# Substitution by substitution: an antibody against Sde_1339

The starting design is an antibody Fv whose two chains sit across helices and loops of Sde_1339, a YcgL domain-containing protein from Gammaproteobacteria. All structures and outcomes here are computed predictions, untested by experiment.

Target: MIVDIYRSAKKEGMYLYVPRNKALDELPEPLMKQFGRADHSMVLVLTPEKKLARASVEKVIESIENQGFYLQMPPPPESYMNEIPNDKMPR

Starting design: VH: EVKLLESGPGLVAPSESLSITCTISGFSLTDYGVSWIRQPPGKGLEWLGVIYEDGIKLFNSLFKSRLSITRDNSKSQVFLEMDSLQTDDTAMYYCAKQSSEYTPDYWGQGTSVTVSS VL: EIVMTQSPKFMSTSIGDRVNITCKATQNVDTALTWYQQKPGQSPQALIFLAELRFTGVPARFTGSGSGTDFTLTINNVKSEDLADYFCLQNDDYPFTFGSGTKLEIK

Predicted complex (target, then binder):
Amino acid sequence: MIVDIYRSAKKEGMYLYVPRNKALDELPEPLMKQFGRADHSMVLVLTPEKKLARASVEKVIESIENQGFYLQMPPPPESYMNEIPNDKMPR
Amino acid sequence: EVKLLESGPGLVAPSESLSITCTISGFSLTDYGVSWIRQPPGKGLEWLGVIYEDGIKLFNSLFKSRLSITRDNSKSQVFLEMDSLQTDDTAMYYCAKQSSEYTPDYWGQGTSVTVSS
Amino acid sequence: EIVMTQSPKFMSTSIGDRVNITCKATQNVDTALTWYQQKPGQSPQALIFLAELRFTGVPARFTGSGSGTDFTLTINNVKSEDLADYFCLQNDDYPFTFGSGTKLEIK
Repeated sequence: MIVDIYRSAKKEGMYLYVPRNKALDELPEPLMKQFGRADHSMVLVLTPEKKLARASVEKVIESIENQGFYLQMPPPPESYMNEIPNDKMPR
Repeated sequence: EVKLLESGPGLVAPSESLSITCTISGFSLTDYGVSWIRQPPGKGLEWLGVIYEDGIKLFNSLFKSRLSITRDNSKSQVFLEMDSLQTDDTAMYYCAKQSSEYTPDYWGQGTSVTVSS
Repeated sequence: EIVMTQSPKFMSTSIGDRVNITCKATQNVDTALTWYQQKPGQSPQALIFLAELRFTGVPARFTGSGSGTDFTLTINNVKSEDLADYFCLQNDDYPFTFGSGTKLEIK
């Protein structure tokens, strides 16, 4: 499977994986409202052997097959790792 | 098939500690996070916290001093510990899988916890 | 924290009706809004994410709308199995917060 990967200009660390040849205007409007301006980052070939930094290839392929995209949300800020309450801290 | 199952003590005395185990199947804890949510009798749902697939933990500030969330990836288990229970901690306690959009999508059946003398 | 207010708290309806359940946030959450159904004696089941997208297996008669602070779950052609409590959740900012809930009864 060949995918285009976009990064969100609005939310740092948020990425969107889209099947190659699917235009962004074919994606659901509420997804694009959440994501904001999409800056193309790379093209990637997904194979079962591929290693991704924050997701398994199986997770990405399943999401694309079920809903036509894979949205990778940003990680929590590193200053909020382990046992840190979130009510006084930004995302 | 995604499944989650909570196992807890049922009855806890005031000021004691609560330990609940969430056993999961149908997904890997290295792929998806797990949230803890509770529902007091006749009331709404309260989000307690989460452990993400990378091991990062976040807690609701209302409970932060009393909560611990840990996991054992090899056993497919997530653990909730809560200290200093009071009667208003009586609730149904759930674990739930986080979706790729970081929202709870599959919930366990829940385990009832009653805090009473 | 972001407070989610649902209305109505209670609704009685007939099979075949259209029902609207609203959820209002105290601040902008964009489209980071999830809807749940909780049938009597059961755990919550996810219906809608990103305000408008159905989870796999959810009937098309469940539709979500809204963005920002005002959100609506619409149930078209209500069926007897729709007897449940309905909750929204915002997942835009921590802590994640649920709406107060709406109990739907079928006449």

Numbering is sequential along each chain, not by an antibody scheme. Heavy-chain Asp31, Tyr32 and Glu53 gather around target Lys59, while CDR-H3 reaches target Arg54, Gln67, Tyr70 and Met73. Light-chain Thr31 and Leu50 meet the target helix around Gln34, and light-chain Asp30 and Asp92 pair with target Lys10 and Lys11.

Each step modifies the parent sequence, the best design so far.

## Step 1: heavy-chain Tyr32Ala, light-chain Leu53Trp

What does this pair do to binding?

Prediction: Decline. In the parent, heavy-chain Tyr32 rests against target Lys59, and light-chain Leu53 against target Pro28, Pro30 and Phe69. The variant cannot be placed reliably. Losing one ring or crowding in another could be responsible.

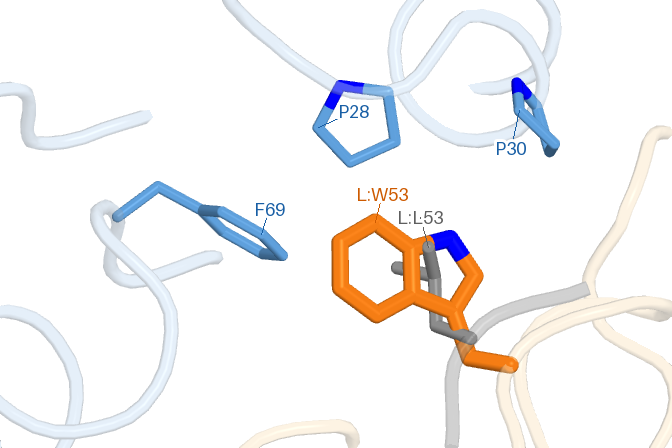
Light-chain Leu53Trp near target Pro28, Pro30 and Phe69, with the old side chain gray, the new orange and the target residues blue. Each close-up shows one of several predicted models, with close polar atoms joined by dashes; the description keeps to bonds found in a majority of the models.

## Step 2: light-chain Tyr94Thr

Does Tyr94Thr leave binding unchanged?

Prediction: No, binding goes down. This CDR-L3 tyrosine has no consistent target contact and the variant's placement is uncertain, so contacts do not explain the loss.

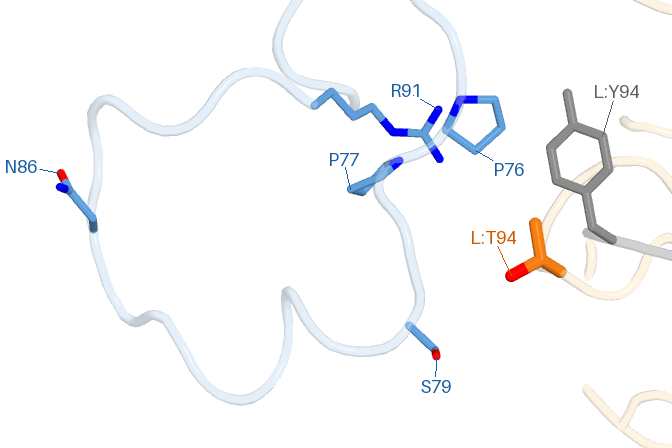
Light-chain Tyr94Thr with target Pro76, Pro77 and Ser79.

## Step 3: heavy-chain Phe59Tyr, light-chain Phe49Leu and Asp93Ser

True or false: these substitutions change binding very little.

Prediction: False; binding deteriorates. Light-chain framework residue Phe49 leans on target Gln67, whereas heavy-chain Phe59 only grazes the target and light-chain Asp93 has no regular partner. The variant finds no dependable pose, and no single substitution can be blamed.

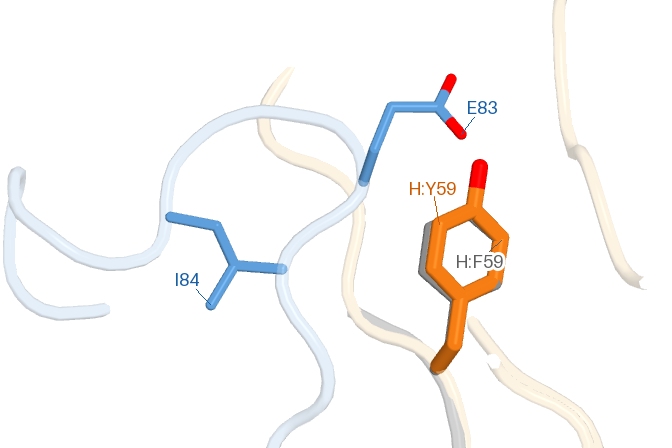
Heavy-chain Phe59Tyr, overlaid on the parent's pose, with target Glu83 and Ile84.

## Step 4: heavy-chain Tyr102Asn

Which word describes the effect of Tyr102Asn on binding?

Prediction: Improvement, and a large one. The CDR-H3 tyrosine hydrogen-bonds to target Arg54 and touches Met73. Asparagine keeps only the Met73 contact, and the pose shifts, suggesting that a smaller side chain lets the antibody settle better. Asn102 is carried forward.

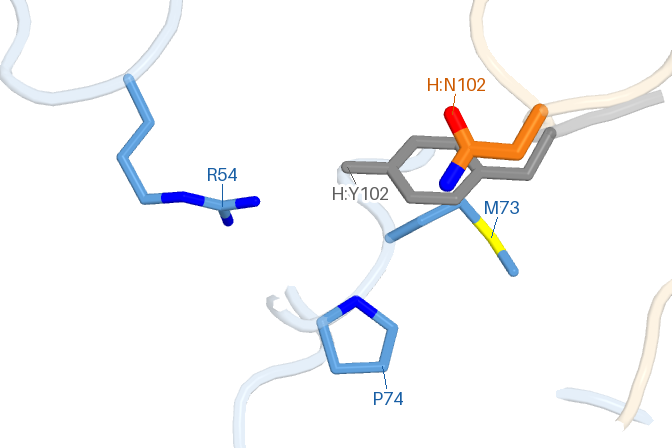
Heavy-chain Tyr102Asn with target Arg54, Met73 and Pro74.

## Step 5: heavy-chain Glu101Tyr

Is binding the same after Glu101Tyr?

Prediction: No, it falls. The CDR-H3 glutamate hydrogen-bonds to target Gln67 and contacts Leu71. Tyrosine meets target Phe69 instead, and heavy-chain Asp31 loses its backbone hydrogen bond to target Lys59. Aromatic packing seems a poor exchange for these polar links, and Glu101 stays.

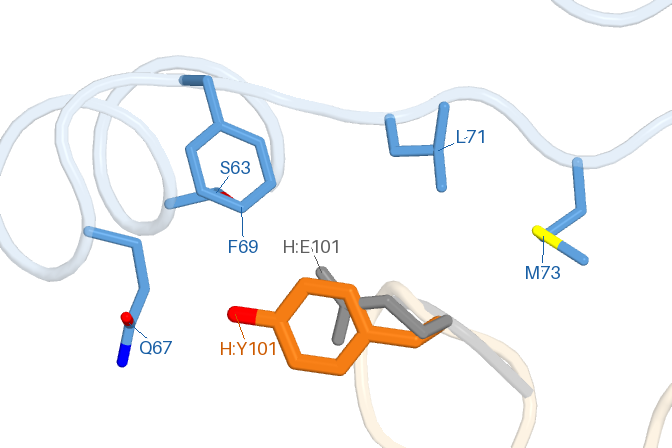
Heavy-chain Glu101Tyr with target Gln67, Phe69 and Leu71.

## Step 6: heavy-chain Lys57Phe, light-chain Asp30Trp

True or false: this pair makes little difference to binding.

Prediction: False; binding improves. Heavy-chain position 57, previously without a steady partner, reaches target Met89 and Pro90. Light-chain position 30 trades salt bridges with target Lys10 and Lys11 for packing against Lys10 and Gln34, while light-chain Asp92 gains hydrogen bonds to target Lys11 and Gln34.

Lysine's long hydrocarbon stem can suit an aromatic ring, though either substitution could supply the gain. Both are kept.

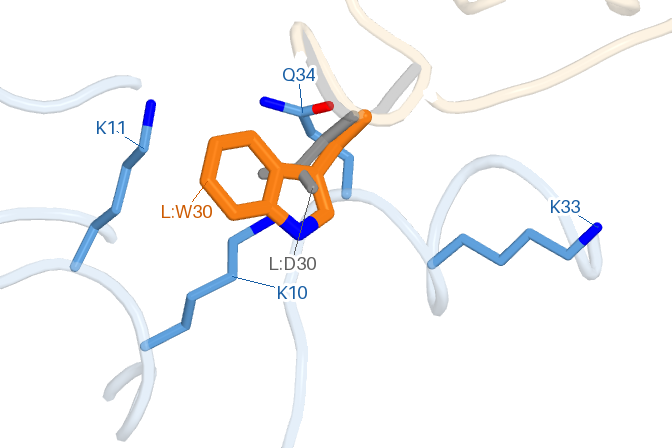
Light-chain Asp30Trp with target Lys10, Lys11 and Gln34.

## Step 7: heavy-chain Tyr32Arg and Ser100Ala

How does binding respond?

Prediction: Decline, a steep one. Heavy-chain Tyr32 lies against target Lys59 and hydrogen-bonds to Glu62, and heavy-chain Ser100 touches target Tyr70. The variant has no reliable pose. Arginine may repel the lysine, and alanine removes a hydroxyl, but their effects cannot be separated.

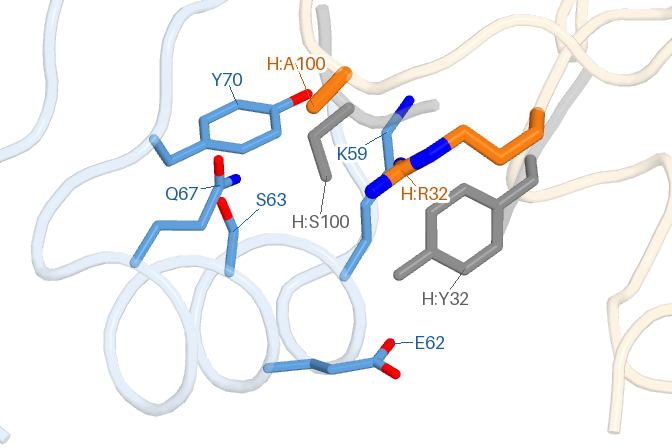
Heavy-chain Tyr32Arg and Ser100Ala with target Lys59, Glu62 and Tyr70.

## Step 8: heavy-chain Asp31Lys, light-chain Thr31Gln and Asp92Tyr

Do these substitutions leave binding as it is?

Prediction: No, it drops sharply. All three parent residues form hydrogen bonds: heavy-chain Asp31 with target Ser56, light-chain Thr31 with target Gln34 and the Pro30 backbone, and light-chain Asp92 with target Gln34 and Lys11, also its salt-bridge partner. The variant cannot be positioned confidently, plausibly because so many polar contacts are disturbed together.

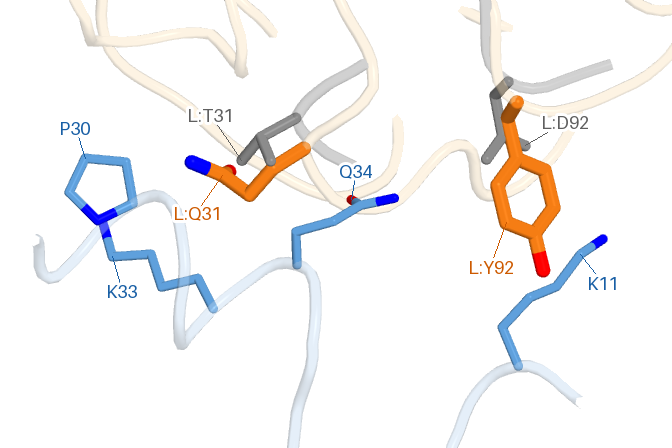
Light-chain Thr31Gln and Asp92Tyr with target Lys11, Pro30 and Gln34.

## Step 9: heavy-chain Asp54Tyr

What verdict sums up Asp54Tyr's effect on binding?

Prediction: Improvement. The CDR-H2 aspartate has no lasting contact, whereas tyrosine lies against target Arg54, so extra reach may help. Elsewhere, light-chain Leu50 picks up target Leu71 and heavy-chain Asn102 leaves target Met73. Tyr54 joins the parent sequence.

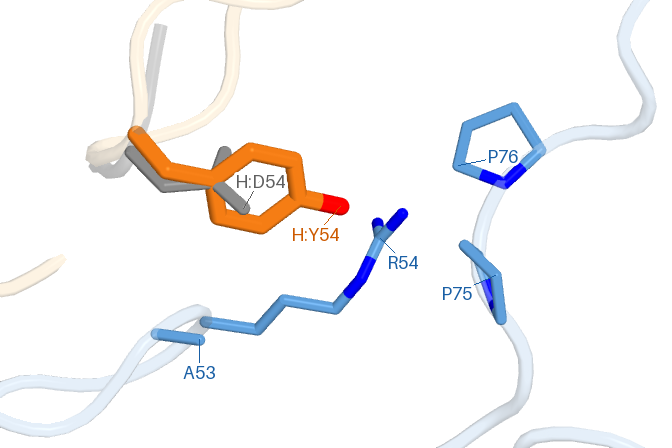
Heavy-chain Asp54Tyr with target Ala53, Arg54 and Pro75.

## Step 10: heavy-chain Phe57Asn

True or false: Phe57Asn hardly changes binding.

Prediction: True. Phenylalanine, by now against target Glu83 and Ile84, gives way to an asparagine with backbone and side-chain hydrogen bonds to target Asn82. The two arrangements appear comparable, and the parent keeps Phe57.

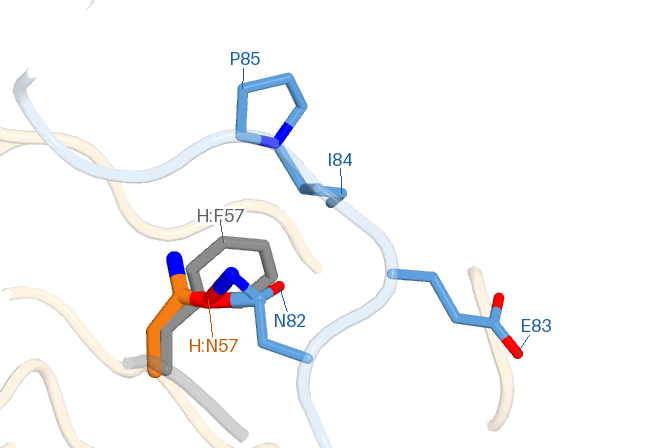
Heavy-chain Phe57Asn with target Asn82, Glu83 and Ile84.

## Step 11: heavy-chain Phe57Lys and Leu58Ser, light-chain Glu52Ser

Does this trio leave binding unchanged?

Prediction: No, binding goes up. The restored heavy-chain Lys57 gives up target Glu83 and Ile84 and just brushes Pro76. Heavy-chain Ser58 retains target Pro76 but loses Tyr80, and light-chain Ser52 keeps only a trace of glutamate's contact with target Pro30.

The pose shifts, bringing heavy-chain Ile56 onto target Pro76 while several other contacts disappear. These mostly thinner contacts do not explain the gain. All three substitutions are carried forward.

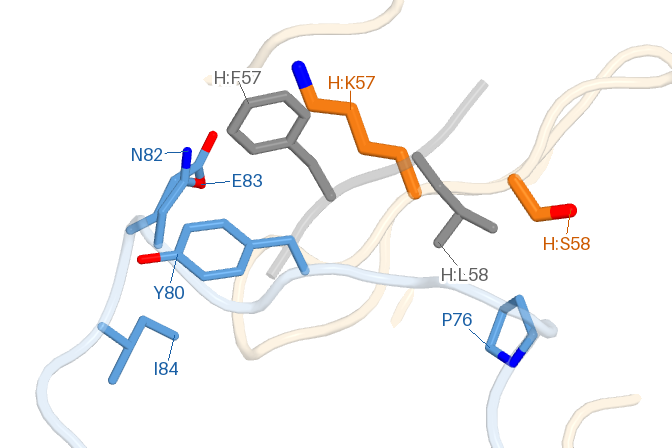
Heavy-chain Phe57Lys and Leu58Ser with target Pro76, Tyr80, Glu83 and Ile84.

## Step 12: heavy-chain Tyr54Arg

What effect does Tyr54Arg have on binding?

Prediction: None. Arginine preserves the packing against target Arg54 and adds hydrogen bonds to the target backbone at Leu52 and Ala55. The extra bonds bring no clear benefit, so Tyr54 stays.

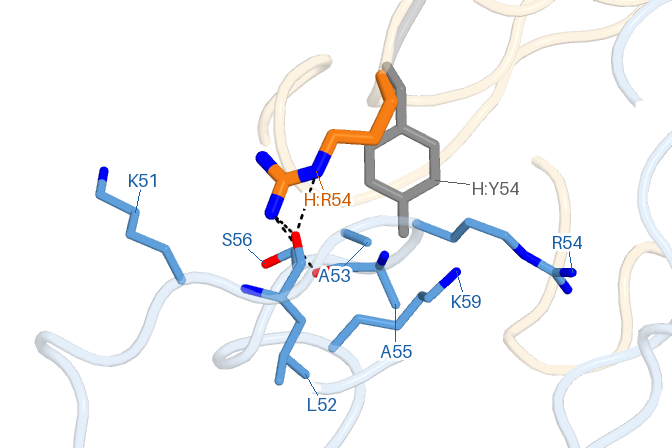
Heavy-chain Tyr54Arg with target Leu52, Arg54 and Ala55.

## Step 13: heavy-chain Tyr54Phe

Is binding unchanged by Tyr54Phe?

Prediction: Yes, essentially. Phenylalanine still meets target Arg54 and extends to Ala55 and Ser56. The tyrosine hydroxyl looks dispensable, but the parent stands.

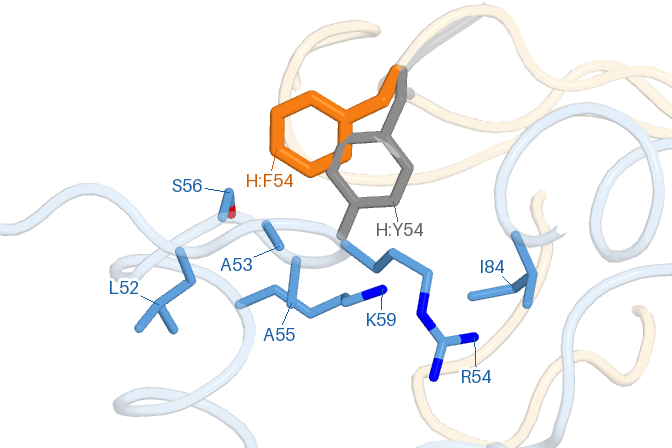
Heavy-chain Tyr54Phe with target Arg54, Ala55 and Ser56.

## Step 14: light-chain Thr31Leu, Leu53Phe and Asn91Leu

True or false: binding stays close to the parent's.

Prediction: False; it deteriorates greatly. Leucine at light-chain position 31 touches target Leu31 and Gln34 but loses threonine's hydrogen bonds to Pro30 and Gln34. Light-chain Phe53 swaps target Pro30 for Phe69, and light-chain Leu91 loses a faint contact with target Met73. Heavy-chain Ser100 also loses its hydrogen bond to target Ser63. The threonine network is a plausible cause, though it is not tested alone.

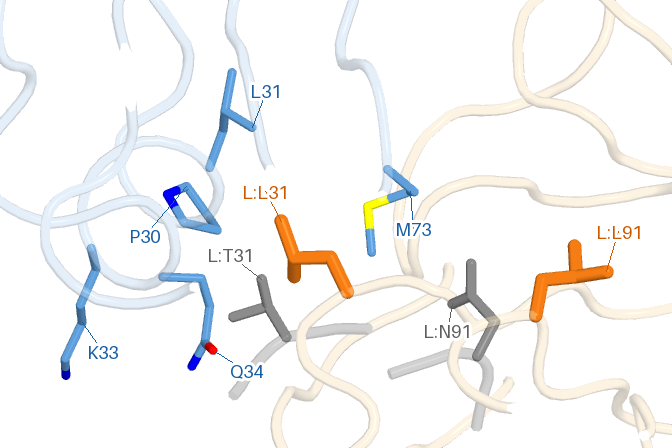
Light-chain Thr31Leu and Asn91Leu with target Pro30, Gln34 and Met73.

## Step 15: light-chain Trp30Leu and Asp92Glu

What is the binding consequence?

Prediction: None. Leucine keeps tryptophan's contact with target Gln34 but not those with Lys10 and Lys11. Glutamate preserves the Lys11 salt bridge and Gln34 hydrogen bond, though not the backbone bond. Retaining the acid may be enough. Neither substitution is adopted.

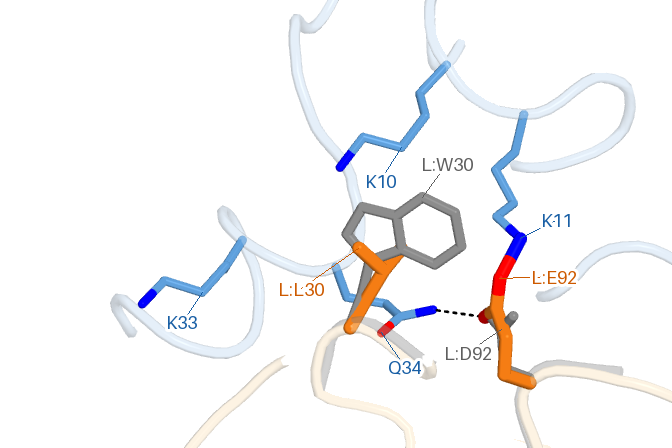
Light-chain Trp30Leu and Asp92Glu with target Lys10, Lys11 and Gln34.

## Step 16: heavy-chain Tyr54Glu

Does Tyr54Glu leave binding where it is?

Prediction: Yes, about the same. Glutamate only skims target Arg54, where tyrosine packs. Since acidic, basic and aromatic residues fare alike, neither charge nor that packing readily explains the earlier gain over aspartate. Tyr54 remains.

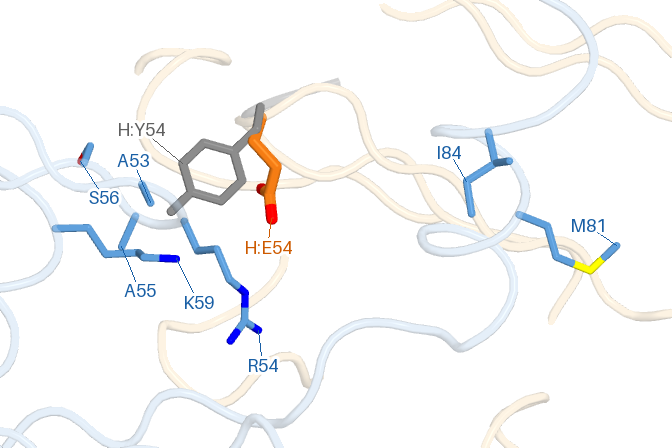
Heavy-chain Tyr54Glu with target Ala53, Arg54 and Ser56.

## Step 17: light-chain Leu53Ile

True or false: Leu53Ile changes binding very little.

Prediction: True. Both CDR-L2 side chains rest on target Pro28 and Pro30, a nonpolar patch that seems to accept either isomer. The parent keeps leucine.

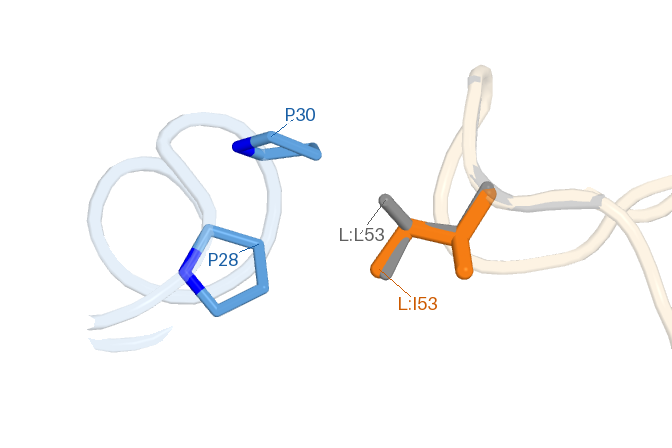
Light-chain Leu53Ile with target Pro28 and Pro30.

## The resulting design

The best design comes from step 11: VH: EVKLLESGPGLVAPSESLSITCTISGFSLTDYGVSWIRQPPGKGLEWLGVIYEYGIKSFNSLFKSRLSITRDNSKSQVFLEMDSLQTDDTAMYYCAKQSSENTPDYWGQGTSVTVSS VL: EIVMTQSPKFMSTSIGDRVNITCKATQNVWTALTWYQQKPGQSPQALIFLASLRFTGVPARFTGSGSGTDFTLTINNVKSEDLADYFCLQNDDYPFTFGSGTKLEIK

It carries heavy-chain Asp54Tyr, Leu58Ser and Tyr102Asn with light-chain Asp30Trp and Glu52Ser. Its interface is modelled confidently, and it is predicted to bind far better than the start.

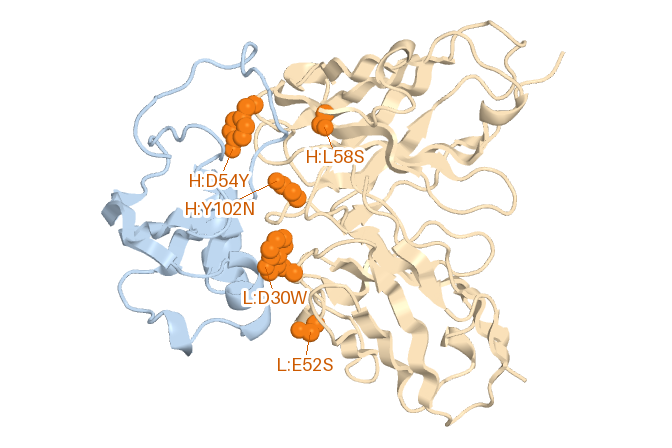
The whole complex, with the target pale blue, the binder pale orange and side chains that differ from the start as orange spheres.

## What this target wants

The predictions favor two polar anchors. On the light chain, a small hydrogen-bonding Thr31 and an acid at position 92 engage target Pro30, Gln34 and Lys11. On the heavy chain, Asp31, Tyr32, Glu53, Ser100 and Glu101 offer acids and hydroxyls to target Ser56, Lys59, Glu62, Ser63 and Gln67. Of these, only Glu101 is tested alone, and Glu53 is never varied.

Around the anchors, the clearest preference is for compact asparagine over tyrosine at heavy-chain position 102. Heavy-chain position 54 accepts varied side chains longer than aspartate, and position 57 is also tolerant. Hydrophobic residues suit light-chain position 30, and leucine or isoleucine suits light-chain position 53.

The predictions argue against tyrosine at heavy-chain position 101, against shrinking light-chain Tyr94 to threonine (the ring ends up on target Pro76 and Pro77), and against combinations that replace the anchors' hydrogen-bonding groups with bulk or positive charge.